Client: My target is the phosphate-specific transport system accessory protein PhoU, from Paracoccaceae: MSDKHIVSGFDRDLASIEASVAQLGSMARDALHDAVQACILRDTQIAARVQAGDKALDQLETQTRMATIKLLALRAPSAVDLRFVLAVLEICAHLERCGDYAKNIAKRSLALGPHGQLIGTDRALLRMSDAVTQMLADALAAFLDRDTDKARAVIEADLDTDQRYNSLFRGLLTYMMEDPRNITAGMHLHFVAKNLERIGDRATGIAEQVVYHVTGEIPDQERPREDPYTSPDGRMNGQN

My starting design is a 69-residue minibinder: MRKSRKDDRDDQELLRFFVKILKKLIKEAIKNGDPDPDEIKKLKRLLPKIQKFGDEIKNEDDDDDEDDQ

Modelled complex:
């Protein structure tokens, strides 16, 4: 019965941290949505709101991380709870990075303003944005629900996101080869596509944390090796 | 101005990634004997123009530095 006060305090503190993580995820997804809209519409007013809103996202991230550290320091959680609480710190870092990537996307709206819209590319960017937004939402839901099946689905969805980026890359490359006047718009649109791919990578990183805190596997021991195809001759260069 | 320097580094990272992939595409096309030599020529011509674009966005010294205002 002594557990009801200590467990209640821990459970209350943990629930508060989980609510903050959910809110942080919602803010990151809203920033991403607005950033892509700013680019598609060439709307610098939307872009300015994304830039201004990042301070609130950074503040909540800091508050959530500090509350998490305080919970660890005061409660001595069990091994399962410890893994979950440590995963919150990694997830906060991933979500903060997503905010940074959304800001970089929104920044392109100003540079794209003098250029006409590329309807095929804009549609592909919107579809990719929808896909990575869903991956991020699903990764967070998987984390909060401790659902490894949903987490694995997110990791698998990253393959589709990688294919979308590769298709955009090839199309933008062709666009820029057609006319040197296309290079500025093409490169800024590539920056949008690459930042979307980075957000997909962060969603995958969150999903990997779900597997870690549920199964107990240490992520560093399973860290992927560098791609053996980073060199044309198949050798790893000594600088990797 | 730390935010402006961070933003410039991020853009330069994105540019370097594009250039790296473009260089790999050119190298692989030459090695594999690409059946469209006109495409190899277009890729080779594009590379210095992308690098010039990179120089141009680096030299836009006020646009990124004033975002903090």
């Amino acid at each position: 019965m002594s557990d009801k006060h200590i467990v209640s305090g821990f459970d209350r503190d943990l629930a508060s941290i989980e609510a903050s993580v959910a809110q942080l995820g919602s803010m990151a997804r809203d920033a991403l949505h607005d950033a892509v809209q700013a680019c598609i519409l060439r709307d610098t007013q939307i872009a300015a709101r994304v830039q201004a809103g990042d301070k609130a996202l950074d503040q909540l991230e800091t508050q959530t991380r500090m509350a998490t550290i305080k919970l660890l320091a005061l409660r001595a959680p069990s091994a399962v709870d410890l893994r979950f609480v440590l995963a919150v710190l990694e997830i906060c870092a991933h979500l903060e990075r997503c905010g940074d990537y959304a800001k970089n996307i929104a920044k392109r709206s100003l540079a794209l303003g003098p250029h006409g819209q590329l309807i095929g590319t804009d549609r592909a960017l919107l579809r990719m944005s929808d896909a990575v937004t869903q991956m991020l939402a699903d990764a967070l839901a998987a984390f909060l629900d401790r659902d490894t099946d949903k987490a694995r689905a997110v990791i698998e969805a990253d393959l589709d996101t990688d294919q979308r980026y590769n298709s955009l890359f090839r199309g933008l490359l062709t666009y820029m080869m057609e006319d040197p006047r296309n290079i500025t718009a093409g490169m800024h649109l590539h920056f949008v596509a690459k930042n979307l791919e980075r957000i997909g990578d962060r969603a995958t990183g969150i999903a990997e944390q779900v597997v870690y805190h549920v199964t107990g596997e240490i992520p560093d021991q399973e860290r992927p090796r560098e791609d053996p195809y980073t060199s044309p001759d198949g050798r790893m260069n000594g600088q990797n | 101005m730390r935010k402006s320097r961070k933003d410039d580094r991020d853009d330069q990272e994105l540019l370097r990634f594009f250039v790296k992939i473009l260089k790999k595409l050119i190298k692989e096309a030459i090695k594999n004997g690409d059946p469209d030599p006109d495409e190899i020529k277009k890729l080779k011509r594009l590379l210095p123009k992308i690098q010039k674009f990179g120089d141009e966005i680096k030299n836009e010294d006020d646009d990124d530095d004033e975002d903090d205002q």

What is the site like?

Consultant: Every structure and outcome we discuss is computed, not measured. The mostly helical site has a hydrophobic patch including Phe169, Leu173, Met176, Met177, Ile183, Met187 and Phe191. The binder covers it with Leu14, Phe18, Ile21 and Leu25 from helix 1, and Leu43, Leu46, Ile50, Phe53 and Ile57 from helix 2. In a charged region, binder Lys6 pairs with target Asp100, and binder Asp11 with target Lys107 and Arg108.

Client: Does the first step, F17N/F53E/I57F, hold on to the target more tightly?

Consultant: Seemingly not; its predicted grip loosens greatly. Binder Phe17 originally rests against target Tyr165 and Lys194, Phe53 against target Ile183, Thr184, Met187 and His188, and Ile57 against target Phe191. The variant has no reliable placement. Trading two contact rings for polar groups is a plausible cause, but no substitution is isolated.

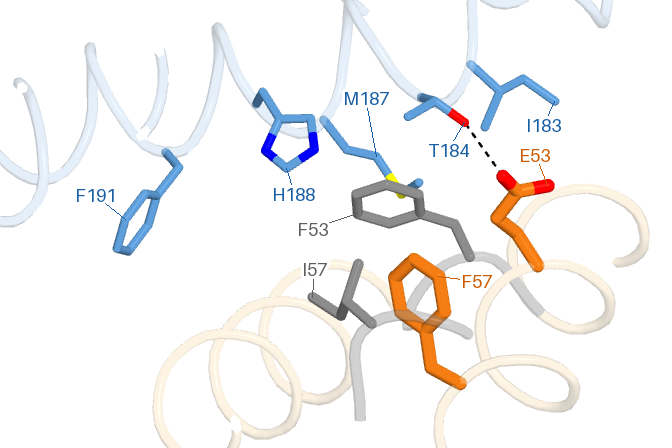
F53E and I57F, with old side chains gray and new ones orange, beside target Ile183, Met187, His188 and Phe191 in blue. These views use one predicted model apiece and draw its polar contacts as dashes; the text goes by what most predictions agree on, which may be fewer bonds.

Client: Does F17K/K27R/K31L/I50V bind less or more avidly than the start?

Consultant: Far less avidly, by prediction. Binder positions 27 and 31 have no stable contacts to lose, so suspicion falls on removing the Phe17 ring and shortening Ile50, which meets target Met187. No dependable pose emerges to confirm this.

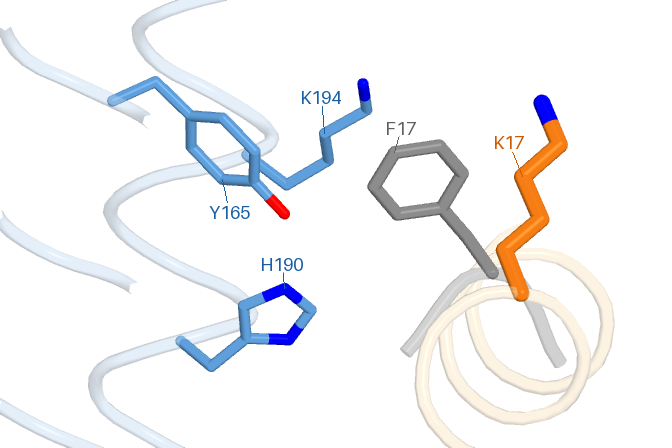
F17K beside target Tyr165, His190 and Lys194.

Client: Is D10E/I21V/K24R worth pursuing for binding?

Consultant: Yes, it is predicted to bind better, and becomes the working design. On helix 1, Lys24's hydrogen bond to the target Tyr229 backbone gives way to an Arg24 salt bridge with target Asp227. Val21 keeps target Phe169 and adds Pro228. These loop contacts may outweigh bringing binder Glu10 near the like charge of target Asp100.

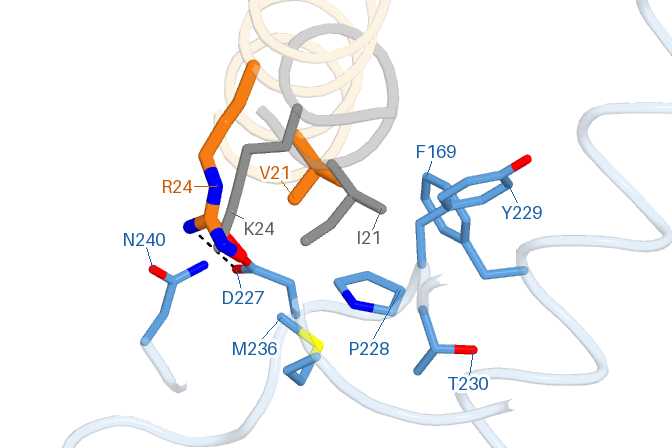
I21V and K24R beside target Phe169, Asp227, Pro228 and Tyr229.

Client: What is the expected binding outcome of K6Y/D11W/L25E/I57P?

Consultant: Probably much diminished binding, with no trustworthy pose. The binder gives up Lys6's salt bridges to target Glu96 and Asp100, and Asp11's to target Lys107 and Arg108. A charge replaces Leu25, which lies against target Tyr229, and proline may disrupt helix 2. Any of these could contribute.

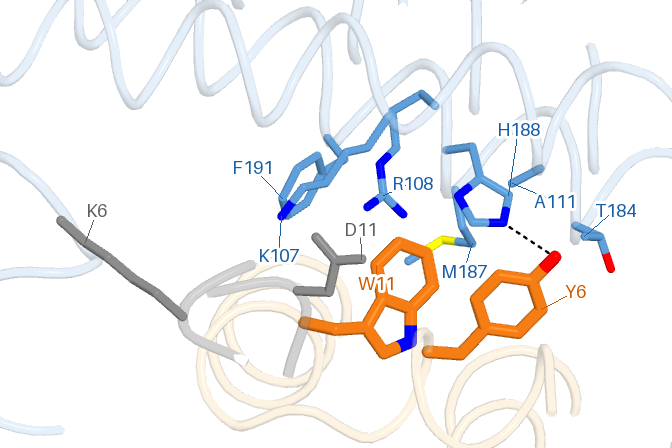
D11W and K6Y, with target Lys107, Arg108, His188 and Phe191.

Client: Does L22Q tighten the hold?

Consultant: Seemingly not; the modelled grip is far looser. Leu22, on helix 1, only grazes target Leu173, whereas Gln22 packs against it, and binder Phe18, Leu46 and Ile50 also gain contacts. The contacts therefore don't explain the loss. Perhaps a polar amide is costly among hydrophobic neighbours.

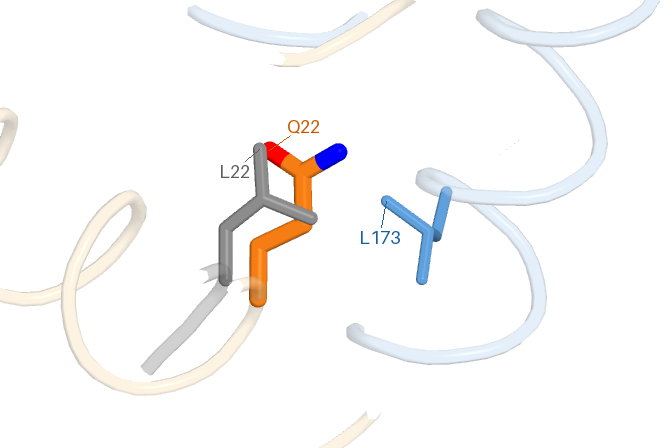
L22Q beside target Leu173.

Client: Would L15D/F17N/E39Y bind less or more avidly than the working design?

Consultant: Much less avidly in the prediction, which cannot settle on a pose. Binder Leu15 lightly touches target Met187 and Phe191, so aspartate would put a charge beside nonpolar surface. The Phe17 ring disappears again, too. Both seem likelier causes than replacing binder Glu39, which only brushes target Met177.

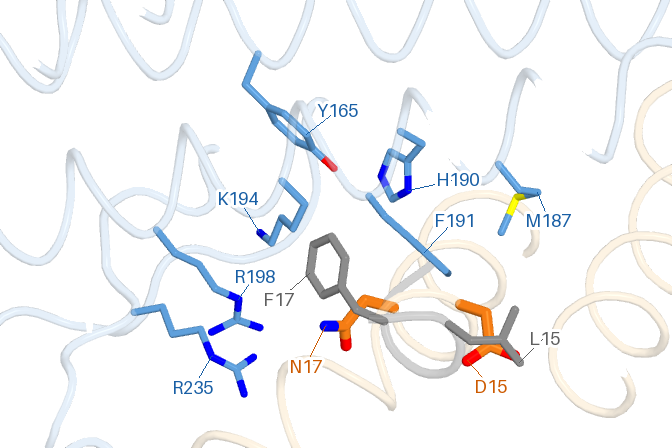
F17N and L15D, with target Tyr165, Met187, Phe191 and Lys194.

Client: Is K6R/D11N/R24Q worth pursuing?

Consultant: No, computed binding is far worse, and the pose shifts. Binder Asn11 lies against target Phe191, without aspartate's links to Asn104, Lys107 and Arg108. Gln24 trades the bridge to target Asp227 for packing against Met236, and Arg6 bridges to target Glu96 but not Asp100. Losing charge pairs at both ends of helix 1 may unseat it.

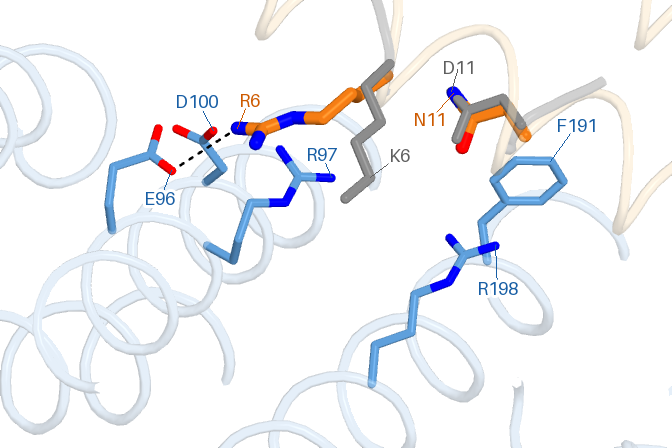
K6R and D11N, with the old binder overlaid on the new pose, near target Glu96, Arg97, Asp100 and Phe191.

Client: What should I expect from D11H/I50Q/D62N?

Consultant: Probably a large drop in binding, with the modelled placement uncertain. Binder position 11 loses the negative charge that suits target Lys107 and Arg108, while position 50 turns polar opposite target Met187. Either could matter more than binder Asp62, which has no lasting contact.

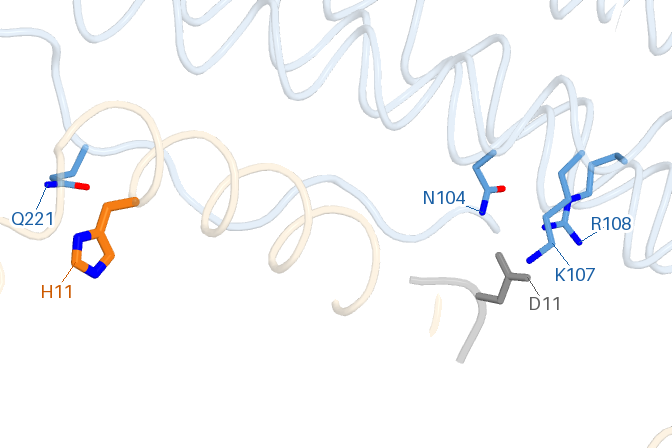
D11H, overlaid on the earlier design's pose, beside target Asn104, Lys107 and Arg108.

Client: Does K6R/L43F/K49L/I50W hold on more tightly?

Consultant: Seemingly not; its predicted grip weakens sharply. On helix 2, Leu43 meets target Leu173 and Met177, Lys49 meets target Pro180 and Ile183, and Ile50 meets target Met187. Large rings at 43 and 50 might crowd this face, though without a credible pose that remains conjecture.

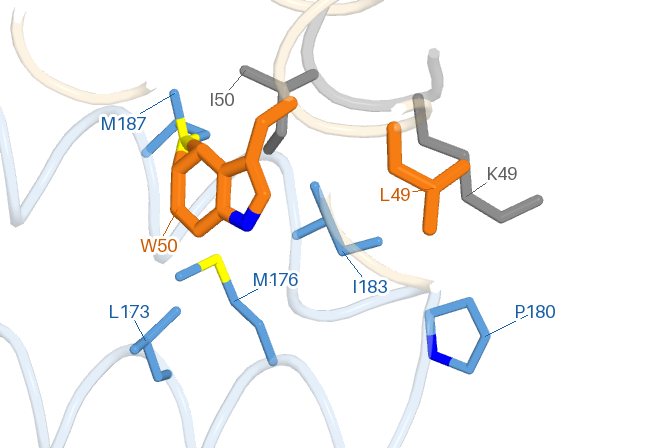
I50W and K49L, with target Met176, Pro180, Ile183 and Met187.

Client: Is D11Q/F18Y/R24N/I50Y a less or more avid binder?

Consultant: Far less avid, as modelled, and it cannot be placed with confidence. The binder loses the charges behind the Asp11 and Arg24 salt bridges. Tyrosine also adds a hydroxyl at position 18 and bulk at 50, both facing target Met187. Their separate effects are unknown.

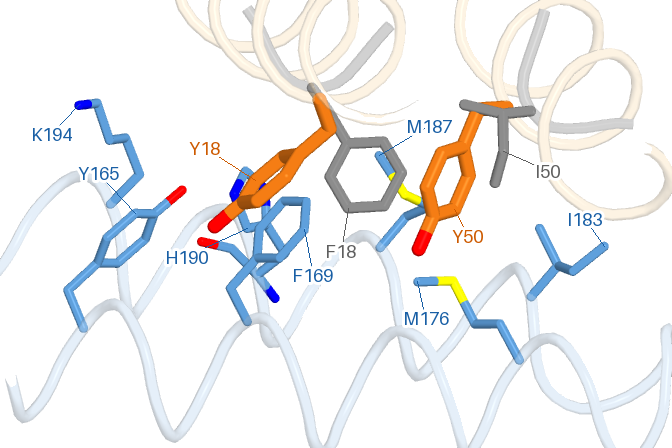
F18Y and I50Y, overlaid on the earlier design's pose, with target Phe169, Met176, Met187 and His190.

Client: Is D61E worth taking further?

Consultant: Not for binding; the prediction is about the same, so the working design stays. Either acid at this helix 2 position bridges to target Lys107, suggesting that the extra length matters little.

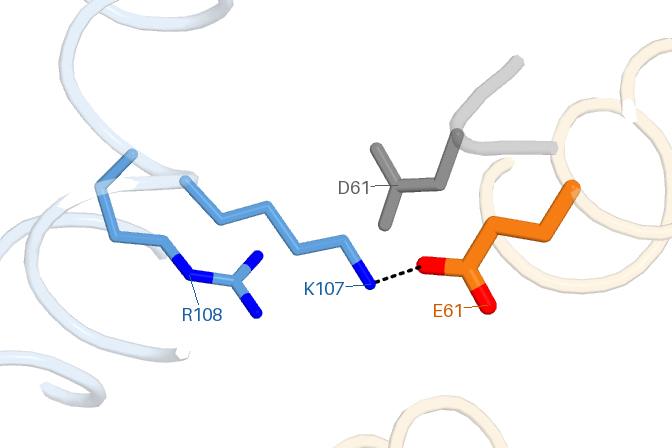
D61E beside target Lys107 and Arg108.

Client: What is the expected outcome of K6R/L14V/F18T/E28D?

Consultant: Probably improved binding, and this becomes the working design. On helix 1, Phe18's packing against target Phe169, Met176, Met187 and His190 is replaced by a Thr18 hydrogen bond to His190. Val14 keeps target Phe191 and Lys194 and exchanges Arg198 for His190. Arg6 retains the salt bridges and adds packing against target Arg97, while Asp28 makes no stable contact.

Elsewhere, binder Glu10 leaves target Asp100 and gains a backbone hydrogen bond with Arg198, although binder Asp11 loses its links to target Asn104 and Lys107. Smaller side chains may let the helix settle around target His190, but no single substitution can take the credit.

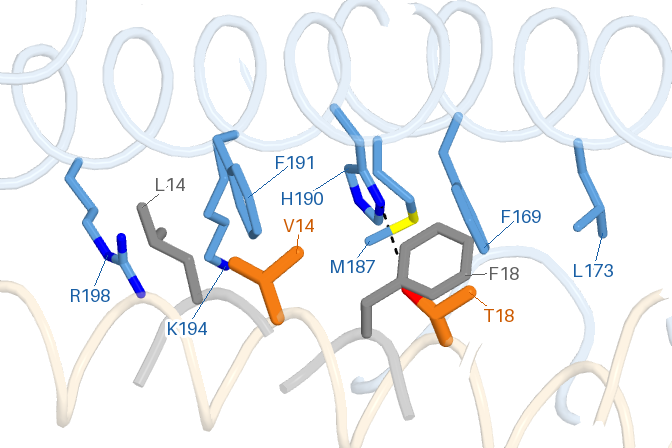
L14V and F18T, with target Phe169, Met187, His190, Phe191 and Lys194.

Client: Does N32L grip more tightly?

Consultant: Seemingly not; its computed grip loosens. Neither residue at this helix 1 position touches the target consistently, so the contacts offer no explanation.

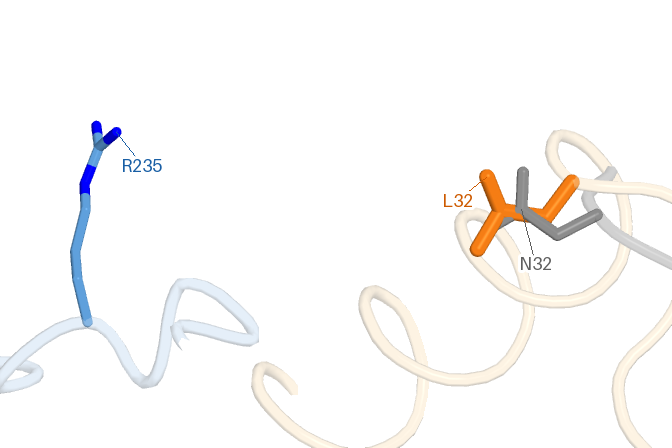
N32L with target Arg235.

Client: Does L15V bind less or more avidly than the working design?

Consultant: More avidly, according to the prediction, so it is carried forward. Binder Leu15 by now rests on target Met187 and Phe191; valine keeps only Phe191. Meanwhile binder Asp7 and Asp11 both gain hydrogen bonds to target Asn104. The shorter side chain may help indirectly, letting this stretch of helix 1 seat its polar groups.

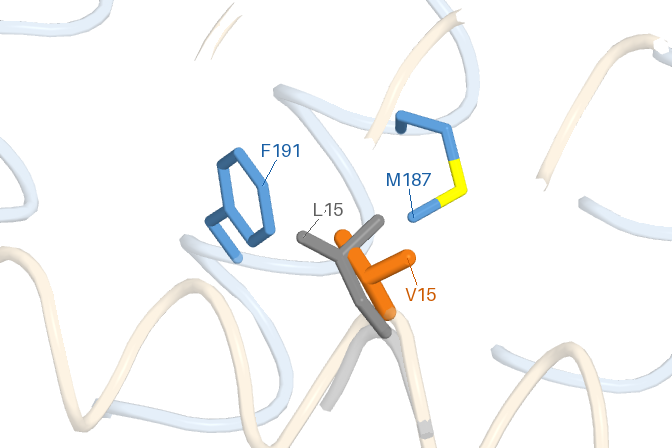
L15V beside target Met187 and Phe191.

Client: Is R6E/D11Y/L43Y/L46W worth pursuing?

Consultant: No, it is expected to bind far worse, and no convincing pose appears. Binder Glu6 would face the like charges of target Glu96 and Asp100, and Tyr11 cannot keep the salt bridge to target Arg108. Bulky rings also replace the helix 2 leucines around target Met177. Repulsion and crowding are both plausible.

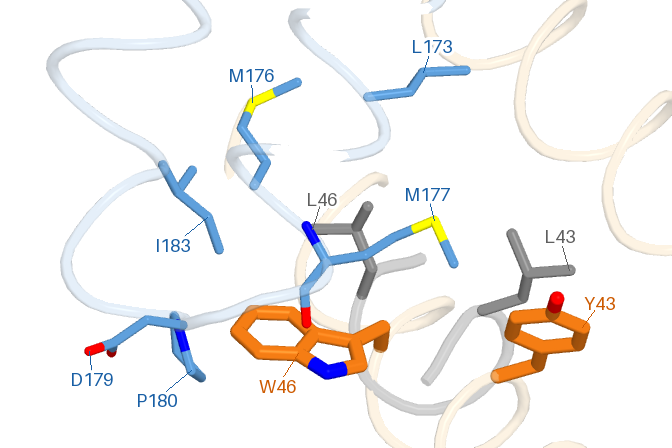
L46W and L43Y, overlaid on the earlier design's pose, with target Leu173, Met176, Met177 and Ile183.

Client: What binding outcome is expected for L25M/E39Y/D55A/D61A?

Consultant: Probably unchanged binding, so the working design stays. Binder Met25 keeps target Tyr229 and adds Leu173, and Tyr39 packs against target Met177, which glutamate only skims. Binder positions 55 and 61 lack stable contacts just before and after this step. The extra packing brings no evident net gain.

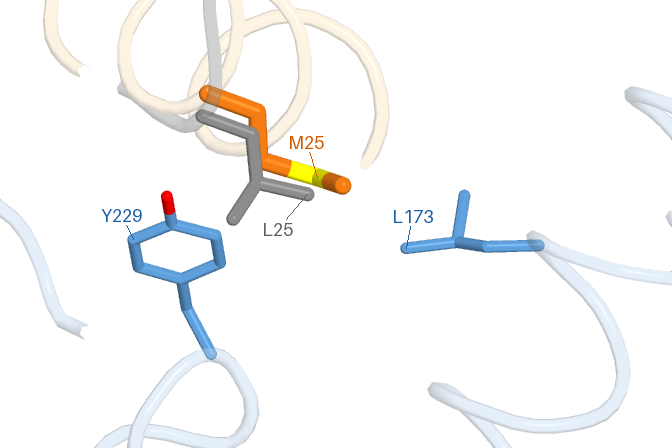
L25M beside target Leu173 and Tyr229.

Client: Does E10D/D11E/K49Y/I57V hold the target more tightly?

Consultant: Seemingly not; the predicted hold is far weaker. Binder Asp10 and Tyr49 preserve their predecessors' contacts. Glu11 still bridges to target Arg108, but both it and binder Asp7 lose their hydrogen bonds to target Asn104, and Val57 no longer reaches target Phe191. Side-chain length may thus matter even where chemistry is conserved, though the effects aren't separated.

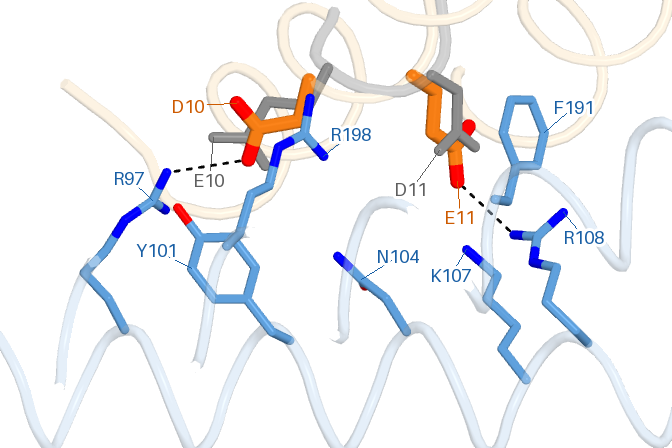
E10D and D11E, with target Arg97, Asn104, Arg108 and Arg198.

Client: Which design is best overall?

Consultant: The one carrying K6R/D10E/L14V/L15V/F18T/I21V/K24R/E28D. It is predicted to bind far better than the start, with a confidently modelled interface: MRKSRRDDREDQEVVRFTVKVLKRLIKDAIKNGDPDPDEIKKLKRLLPKIQKFGDEIKNEDDDDDEDDQ

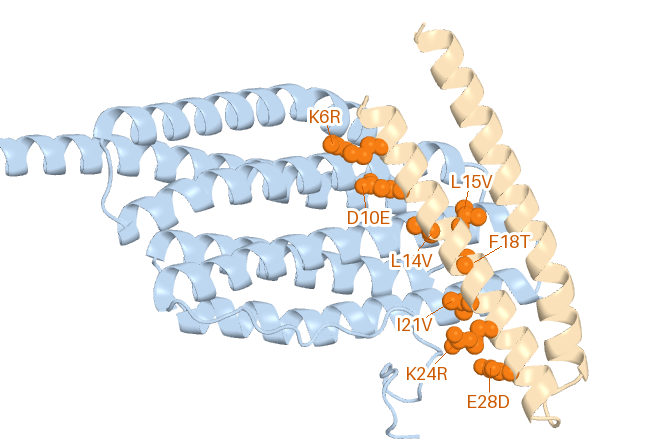
The final complex, with the target pale blue, the binder pale orange and side chains that differ from the start as orange spheres.

Client: What does this target want from a binder?

Consultant: The predictions favor complementary charges along helix 1. Binder Lys3 and Arg6 face target Glu96 and Asp100; binder Asp7 and Asp11 engage target Asn104, Lys107 and Arg108; binder Glu10 and Glu13 pair with target Arg97 and Arg198; and binder Arg24 reaches target Asp227.

Between those charges, they favor compact Val14, Val15, Thr18 and Val21 over target Phe169, His190 and Phe191, with the binder's aromatic Phe17 and hydrophobic Leu22 retained. Of the adopted substitutions, only L15V is supported on its own. On helix 2, they favor keeping Leu43, Leu46, Ile50, Phe53 and Ile57 against the methionine-rich patch.

They disfavor glutamine at binder position 22 and leucine at 32. They also argue against replacing binder Asp11, Phe17, Ile50 or Ile57, or putting large rings at 43 and 46, although that evidence comes entirely from combined substitutions.